Minibinder design against RsmD

The target is 16S rRNA (guanine(966)-N(2))-methyltransferase RsmD.

Target sequence: MLGKVRPTTGKVLESILSTLDDYWEGARVLDLFAGSGSLGLAAQAHGAREVVAVEGHSKVAAPLRKKLQLIVGVLPAALSKVEGRFDIILGDPPYGVPEGPSTLALLSPLLEPDGWIVWEHHHKDPYPDPVPGLSLWRCRRFGETAVSYYRQGGISPD

Starting binder sequence: QSIEEIYERIAFLIQRLKRLIKKLEEEYENGNEENIKFAKEKFKAKVEALRFYLRALIKMIRRQQ

All structures and binding effects here are computational predictions, and none comes from an experiment.

Round 1. Carrying R16L, the binder is predicted to attach to the target much less firmly than the starting design, which is the first reference. Binder Arg16, on helix 1, forms a salt bridge with target Asp87, hydrogen bonds to the backbone of target Tyr23 and Glu25, and rests against that tyrosine. The variant has no reliable bound position. Leucine offers neither charge nor side-chain hydrogen bonds, so the loss of this polar anchor is the likely cause. Arg16 stays.

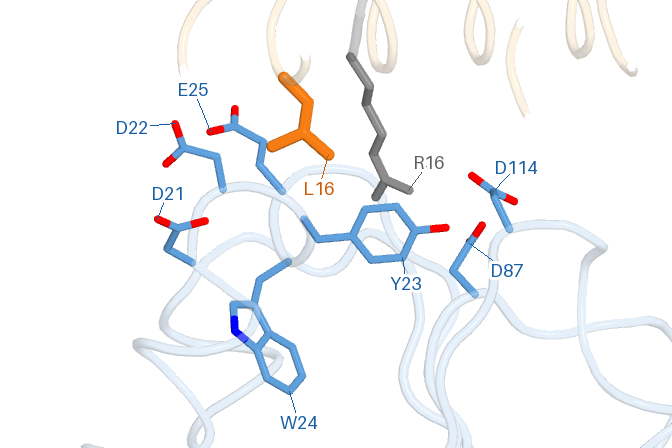
R16L near target Tyr23, Glu25 and Asp87, with the old side chain in gray, the new one in orange and target residues in blue. Only one of the repeated predictions is pictured each time, with dashes for its possible hydrogen bonds; some don't hold up in repeat predictions, and the text doesn't count them.

Round 2. Following F12M, the complex shows essentially unchanged predicted binding. Binder Phe12, on helix 1, lies against target Gly26, and methionine covers the same spot, suggesting that a flexible nonpolar chain can stand in for the ring. Elsewhere, binder Lys46 switches its salt bridge from target Asp114 to Asp22, and binder Leu20 loses touch with Asp22. The reference keeps Phe12.

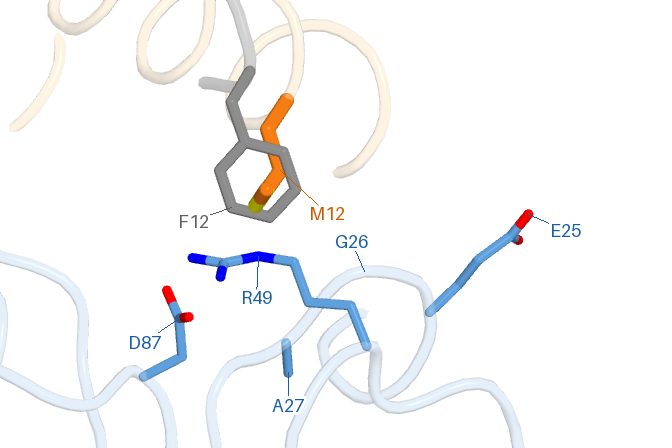
F12M beside target Glu25, Gly26 and Ala27.

Round 3. A45E, applied to this binder, yields a looser predicted binder of the target. Binder Ala45, on helix 2, only grazes target Arg151 and Ile155. Glutamate might in principle pair with the arginine, but the variant cannot be placed with confidence. There may be too little room for a longer, charged side chain. The edit is dropped.

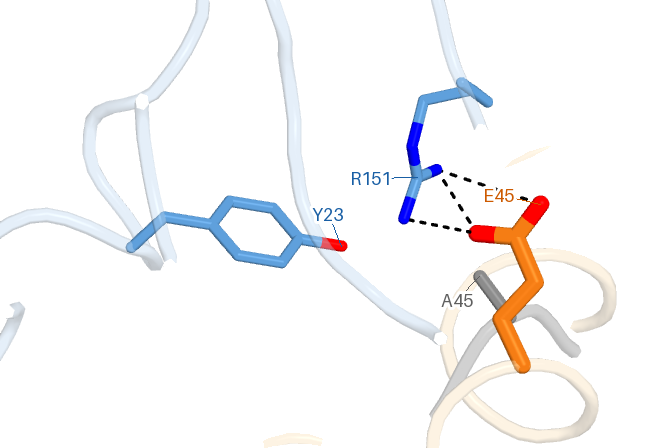
A45E with target Tyr23 and Arg151.

Round 4. Assuming the binder acquires F12Y/R55Y, the complex is expected to be less stable. In the reference, binder Phe12 covers target Gly26, and binder Arg55, on helix 2, leans on target Pro157. The edits add a hydroxyl to the first site and replace a positive charge with a ring at the second. The resulting binding mode is uncertain, and neither edit can be singled out as the cause. Both are set aside.

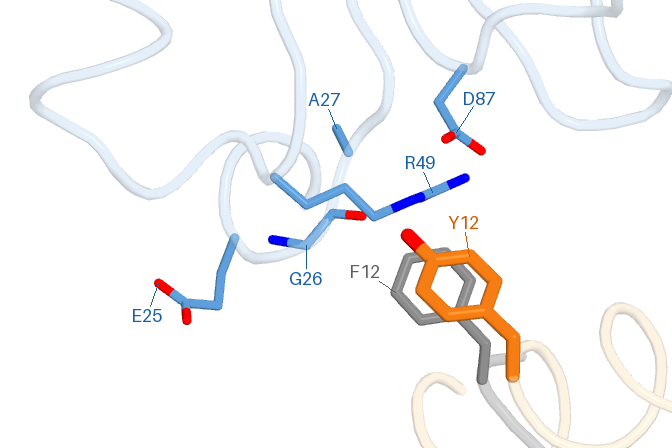
F12Y near target Glu25, Gly26 and Ala27.

Round 5. Under R9A/F12K, the modelled interface becomes weaker. Binder Arg9, on helix 1, makes salt bridges with target Asp87, Glu112 and Asp114, despite the like charge of target Arg49 nearby. Alanine cannot reach this acidic cluster, while lysine at position 12 puts a charge where a nonpolar ring meets target Gly26. Either change could contribute, and no dependable docking emerges to separate them. Neither is kept.

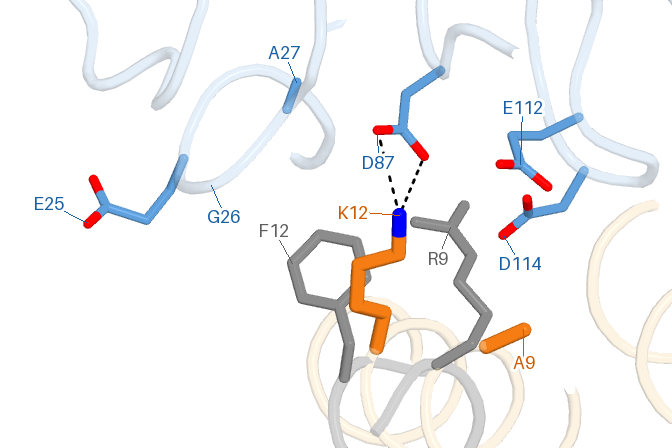
R9A/F12K with target Gly26, Asp87, Glu112 and Asp114.

Round 6. Carrying E48Q, the binder is predicted to attach about as firmly as the reference. Binder Glu48, on helix 2, touches target Ile155, whereas the similarly sized, neutral glutamine holds no lasting contact. Neither the charge nor that contact appears to matter much in this design. Glu48 remains.

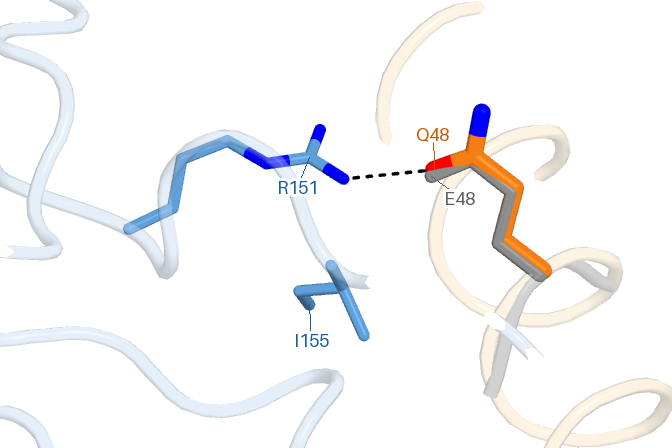
E48Q near target Arg151 and Ile155.

Round 7. Following K59R, the complex shows about the same computed binding. Binder Lys59, late in helix 2, just brushes target Pro157, and arginine finds no consistent partner. The swap preserves the charge at the rim of the interface, where there is probably little to gain or lose. The reference is unchanged.

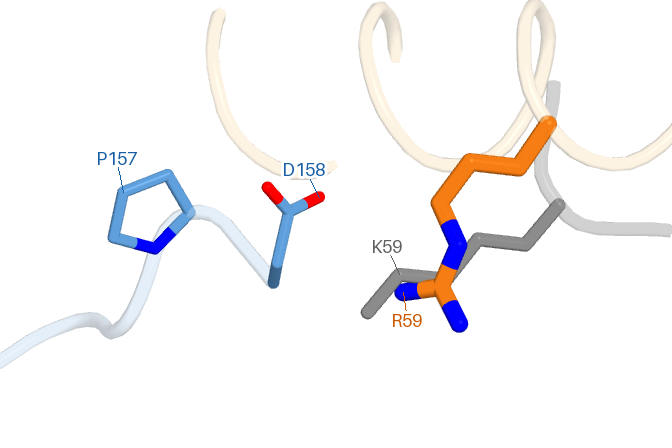
K59R near target Pro157 and Asp158.

Round 8. K42L, applied to this binder, yields a looser binder in the prediction. Binder Lys42, on helix 2, forms salt bridges with target Asp21 and Asp22, donates a hydrogen bond to the backbone of target Thr19, and lies along Asp22 and Tyr23. With leucine, the binder's placement becomes doubtful. This acidic stretch of target helix seems to need the lysine's amino group, which a purely nonpolar chain cannot replace. Lys42 is retained.

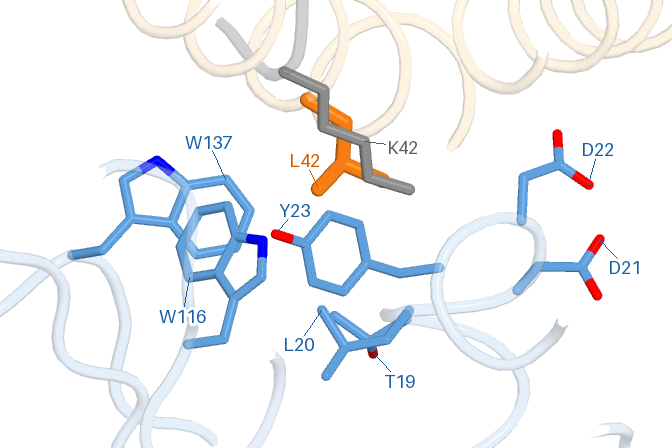
K42L with target Thr19, Asp21, Asp22 and Tyr23.

Round 9. Assuming the binder acquires R9H, the complex is predicted to be far less stable. Histidine is shorter than arginine and mostly neutral, so it is poorly suited to bridging target Asp87, Glu112 and Asp114, and no trustworthy bound arrangement results. This single edit shows that position 9 is sensitive on its own. Together with round 5, it suggests that the cluster needs a long, positive side chain. Arg9 stays.

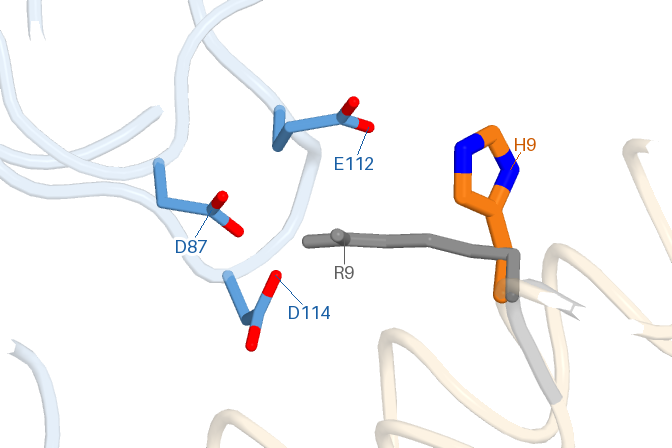
R9H, with the variant laid onto the earlier design's pose, beside target Asp87, Glu112 and Asp114.

Round 10. Under E41F, the modelled interface becomes neither appreciably stronger nor weaker. Binder Glu41, on helix 2, lies against target Trp137 and hydrogen bonds to it. Phenylalanine instead settles against target Trp116, Arg151 and Pro157, and binder Lys42 loses its hydrogen bond to the target Thr19 backbone. The new packing plausibly just offsets the lost interactions. The edit is not adopted.

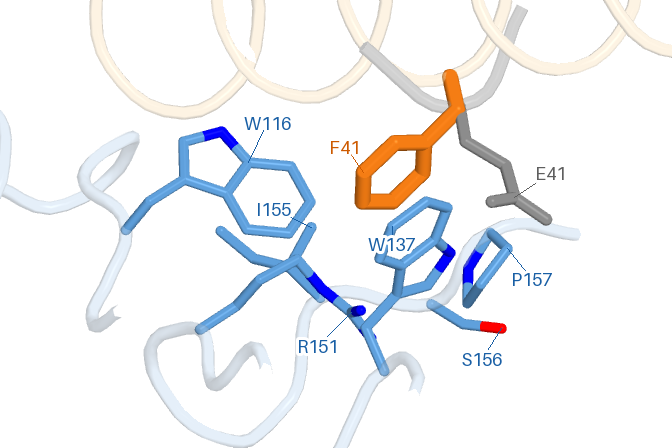
E41F among target Trp116, Trp137, Arg151 and Pro157.

Round 11. Carrying L20K, the binder is expected to attach much less firmly. Binder Leu20, on helix 1, touches target Asp22, so lysine looks like a natural charge partner, yet the variant finds no convincing position on the target. The contacts do not explain this, since the same contact disappears harmlessly in round 2. Leucine may instead help hold the binder's two helices together. Leu20 is kept.

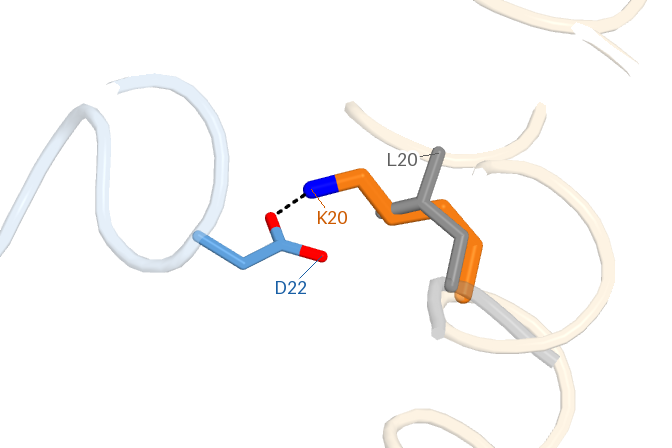
L20K beside target Asp22.

Round 12. Following K46L/A49G, the complex shows greatly improved predicted binding. Both sites are on helix 2. Binder Leu46 keeps the lysine's packing against target Tyr23 and Asp114 but gives up the salt bridge to Asp114. Binder Gly49 only skims target Pro113 and Asp114, where alanine sat against them. Binder Glu41 gains packing with target Trp116 and Arg151 and a salt bridge to Arg151, while binder Leu20 leaves target Asp22.

A nonpolar chain beside the target tyrosine and less bulk at position 49 may let the helix seat better, although the two contributions cannot be separated. This design becomes the reference.

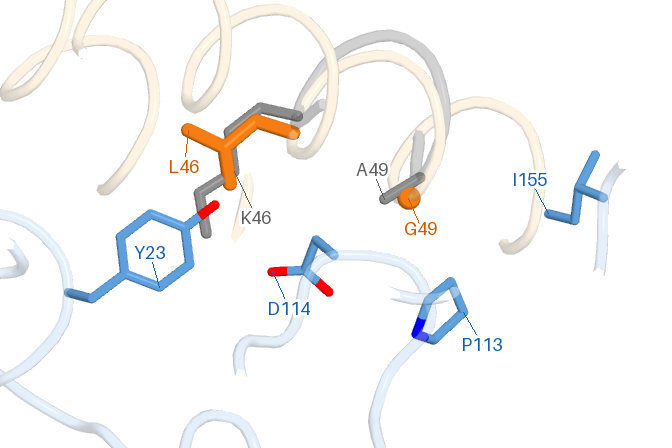
K46L/A49G with target Tyr23, Pro113 and Asp114.

Round 13. K23Y, applied to the new reference, yields a looser predicted binder. Binder Lys23, on helix 1, touches target Asp21 and forms a salt bridge with it, while the tyrosine makes no persistent contact. Binder Lys42 also loses its own bridge to Asp21 and its packing against target Trp116. A positive charge at position 23 probably helps secure this edge of the interface. The edit is discarded.

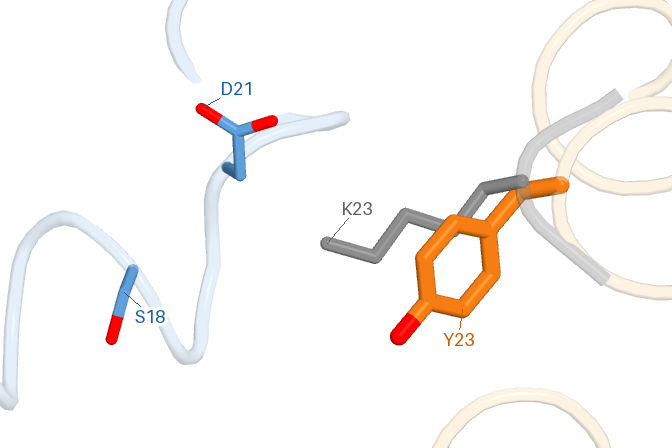
K23Y near target Ser18 and Asp21.

Round 14. Assuming the binder acquires F52M, the modelled complex is less stable. Binder Phe52, on helix 2, rests on target Pro113. Methionine still reaches the proline, but binder Leu46 loses contact with target Tyr23. Aromatic rings stack well on proline, and the rigid ring may also help position the helix. The swap tolerated at position 12 thus carries a cost here, and Phe52 stays.

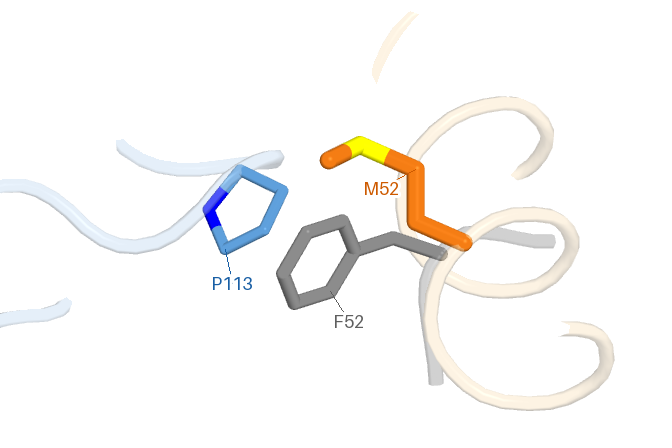
F52M beside target Pro113.

Round 15. Under L13V/K23E, the interface is predicted to become much weaker. On helix 1, the shorter binder Val13 scarcely reaches target Asp114, which leucine contacts. Binder Glu23 loses the lysine's salt bridge to target Asp21 and brings a negative charge close to target Asp22. Binder Lys42 again loses its bridge to Asp21.

Some contacts appear without making up the difference: binder Arg16 lies against target Asp87, binder Arg19 hydrogen bonds to the target Asp22 backbone, and binder Glu41 hydrogen bonds to target Trp137. Charge repulsion would fit round 13, but the valine may share responsibility. Neither edit is carried forward.

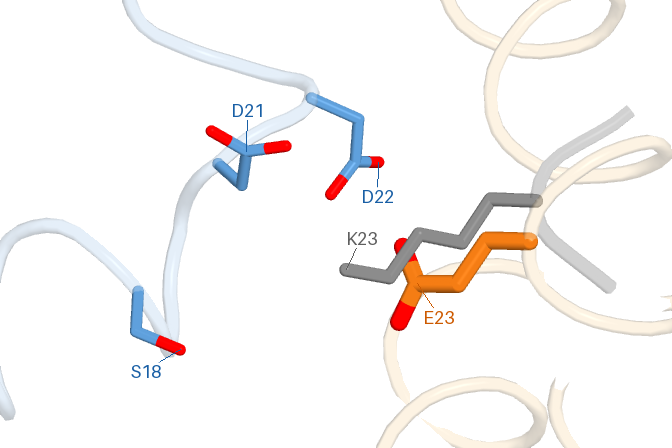
K23E near target Ser18, Asp21 and Asp22.

Round 16. Carrying Q1R, the binder is predicted to attach more firmly. Binder Gln1, at the N-terminus just before helix 1, has no regular partner, whereas arginine forms a salt bridge with target Glu112. Farther away, binder Phe38 gains packing against target Arg138 and Arg140, and binder Lys37 comes near the like charge of Arg138. The added pairing with the acidic cluster is the simplest explanation for the gain. The edit is kept.

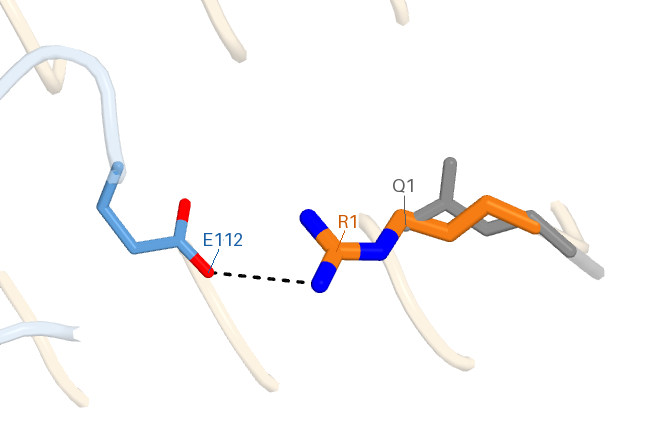
Q1R beside target Glu112.

The best design overall carries Q1R/K46L/A49G. It is predicted to bind far better than the starting design, and its interface is modelled with confidence.

Final binder sequence: RSIEEIYERIAFLIQRLKRLIKKLEEEYENGNEENIKFAKEKFKALVEGLRFYLRALIKMIRRQQ

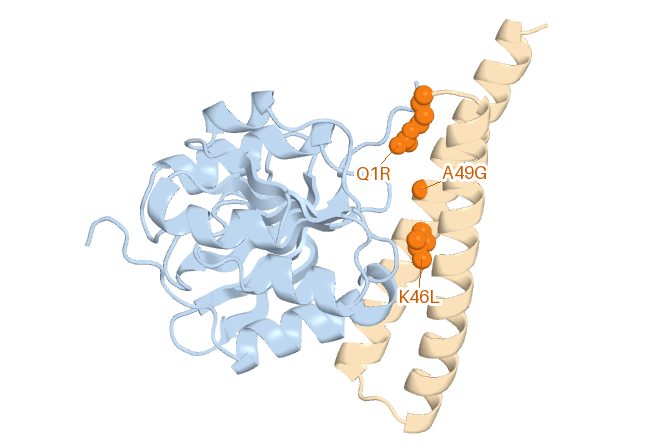
The whole final complex, with the target in pale blue, the binder in pale orange and the side chains that differ from the start as orange spheres.

Against this target, the predictions favor long, positive side chains facing two acidic regions. Binder Arg1, Arg9 and Arg16 share the cluster of target Asp87, Glu112 and Asp114, with Arg16 also bonding to the target Tyr23 backbone. Binder Lys23 and Lys42 serve the stretch around target Asp21 and Asp22.

Alongside these charges, the predictions favor close packing: phenylalanine or methionine at binder position 12 over target Gly26, an aromatic ring at 52 on target Pro113, and Leu46 against target Tyr23 in combination with Gly49. In the final model, binder Tyr53 hydrogen bonds to target Glu112, Phe38 lies against the target strands around Trp137, and Glu34 pairs with target Arg138 and Arg140, though these binder positions are untested. Binder Glu41 and Glu48 pair with target Arg151, but each tolerates a substitution in the starting design, as does Lys59.

The predictions argue against giving up the positive charge at binder positions 9, 16, 23 or 42, or the ring at 52. They also disfavor glutamate in place of Ala45 and lysine in place of Leu20, so an opposite charge nearby on the target is not enough to justify a charged residue.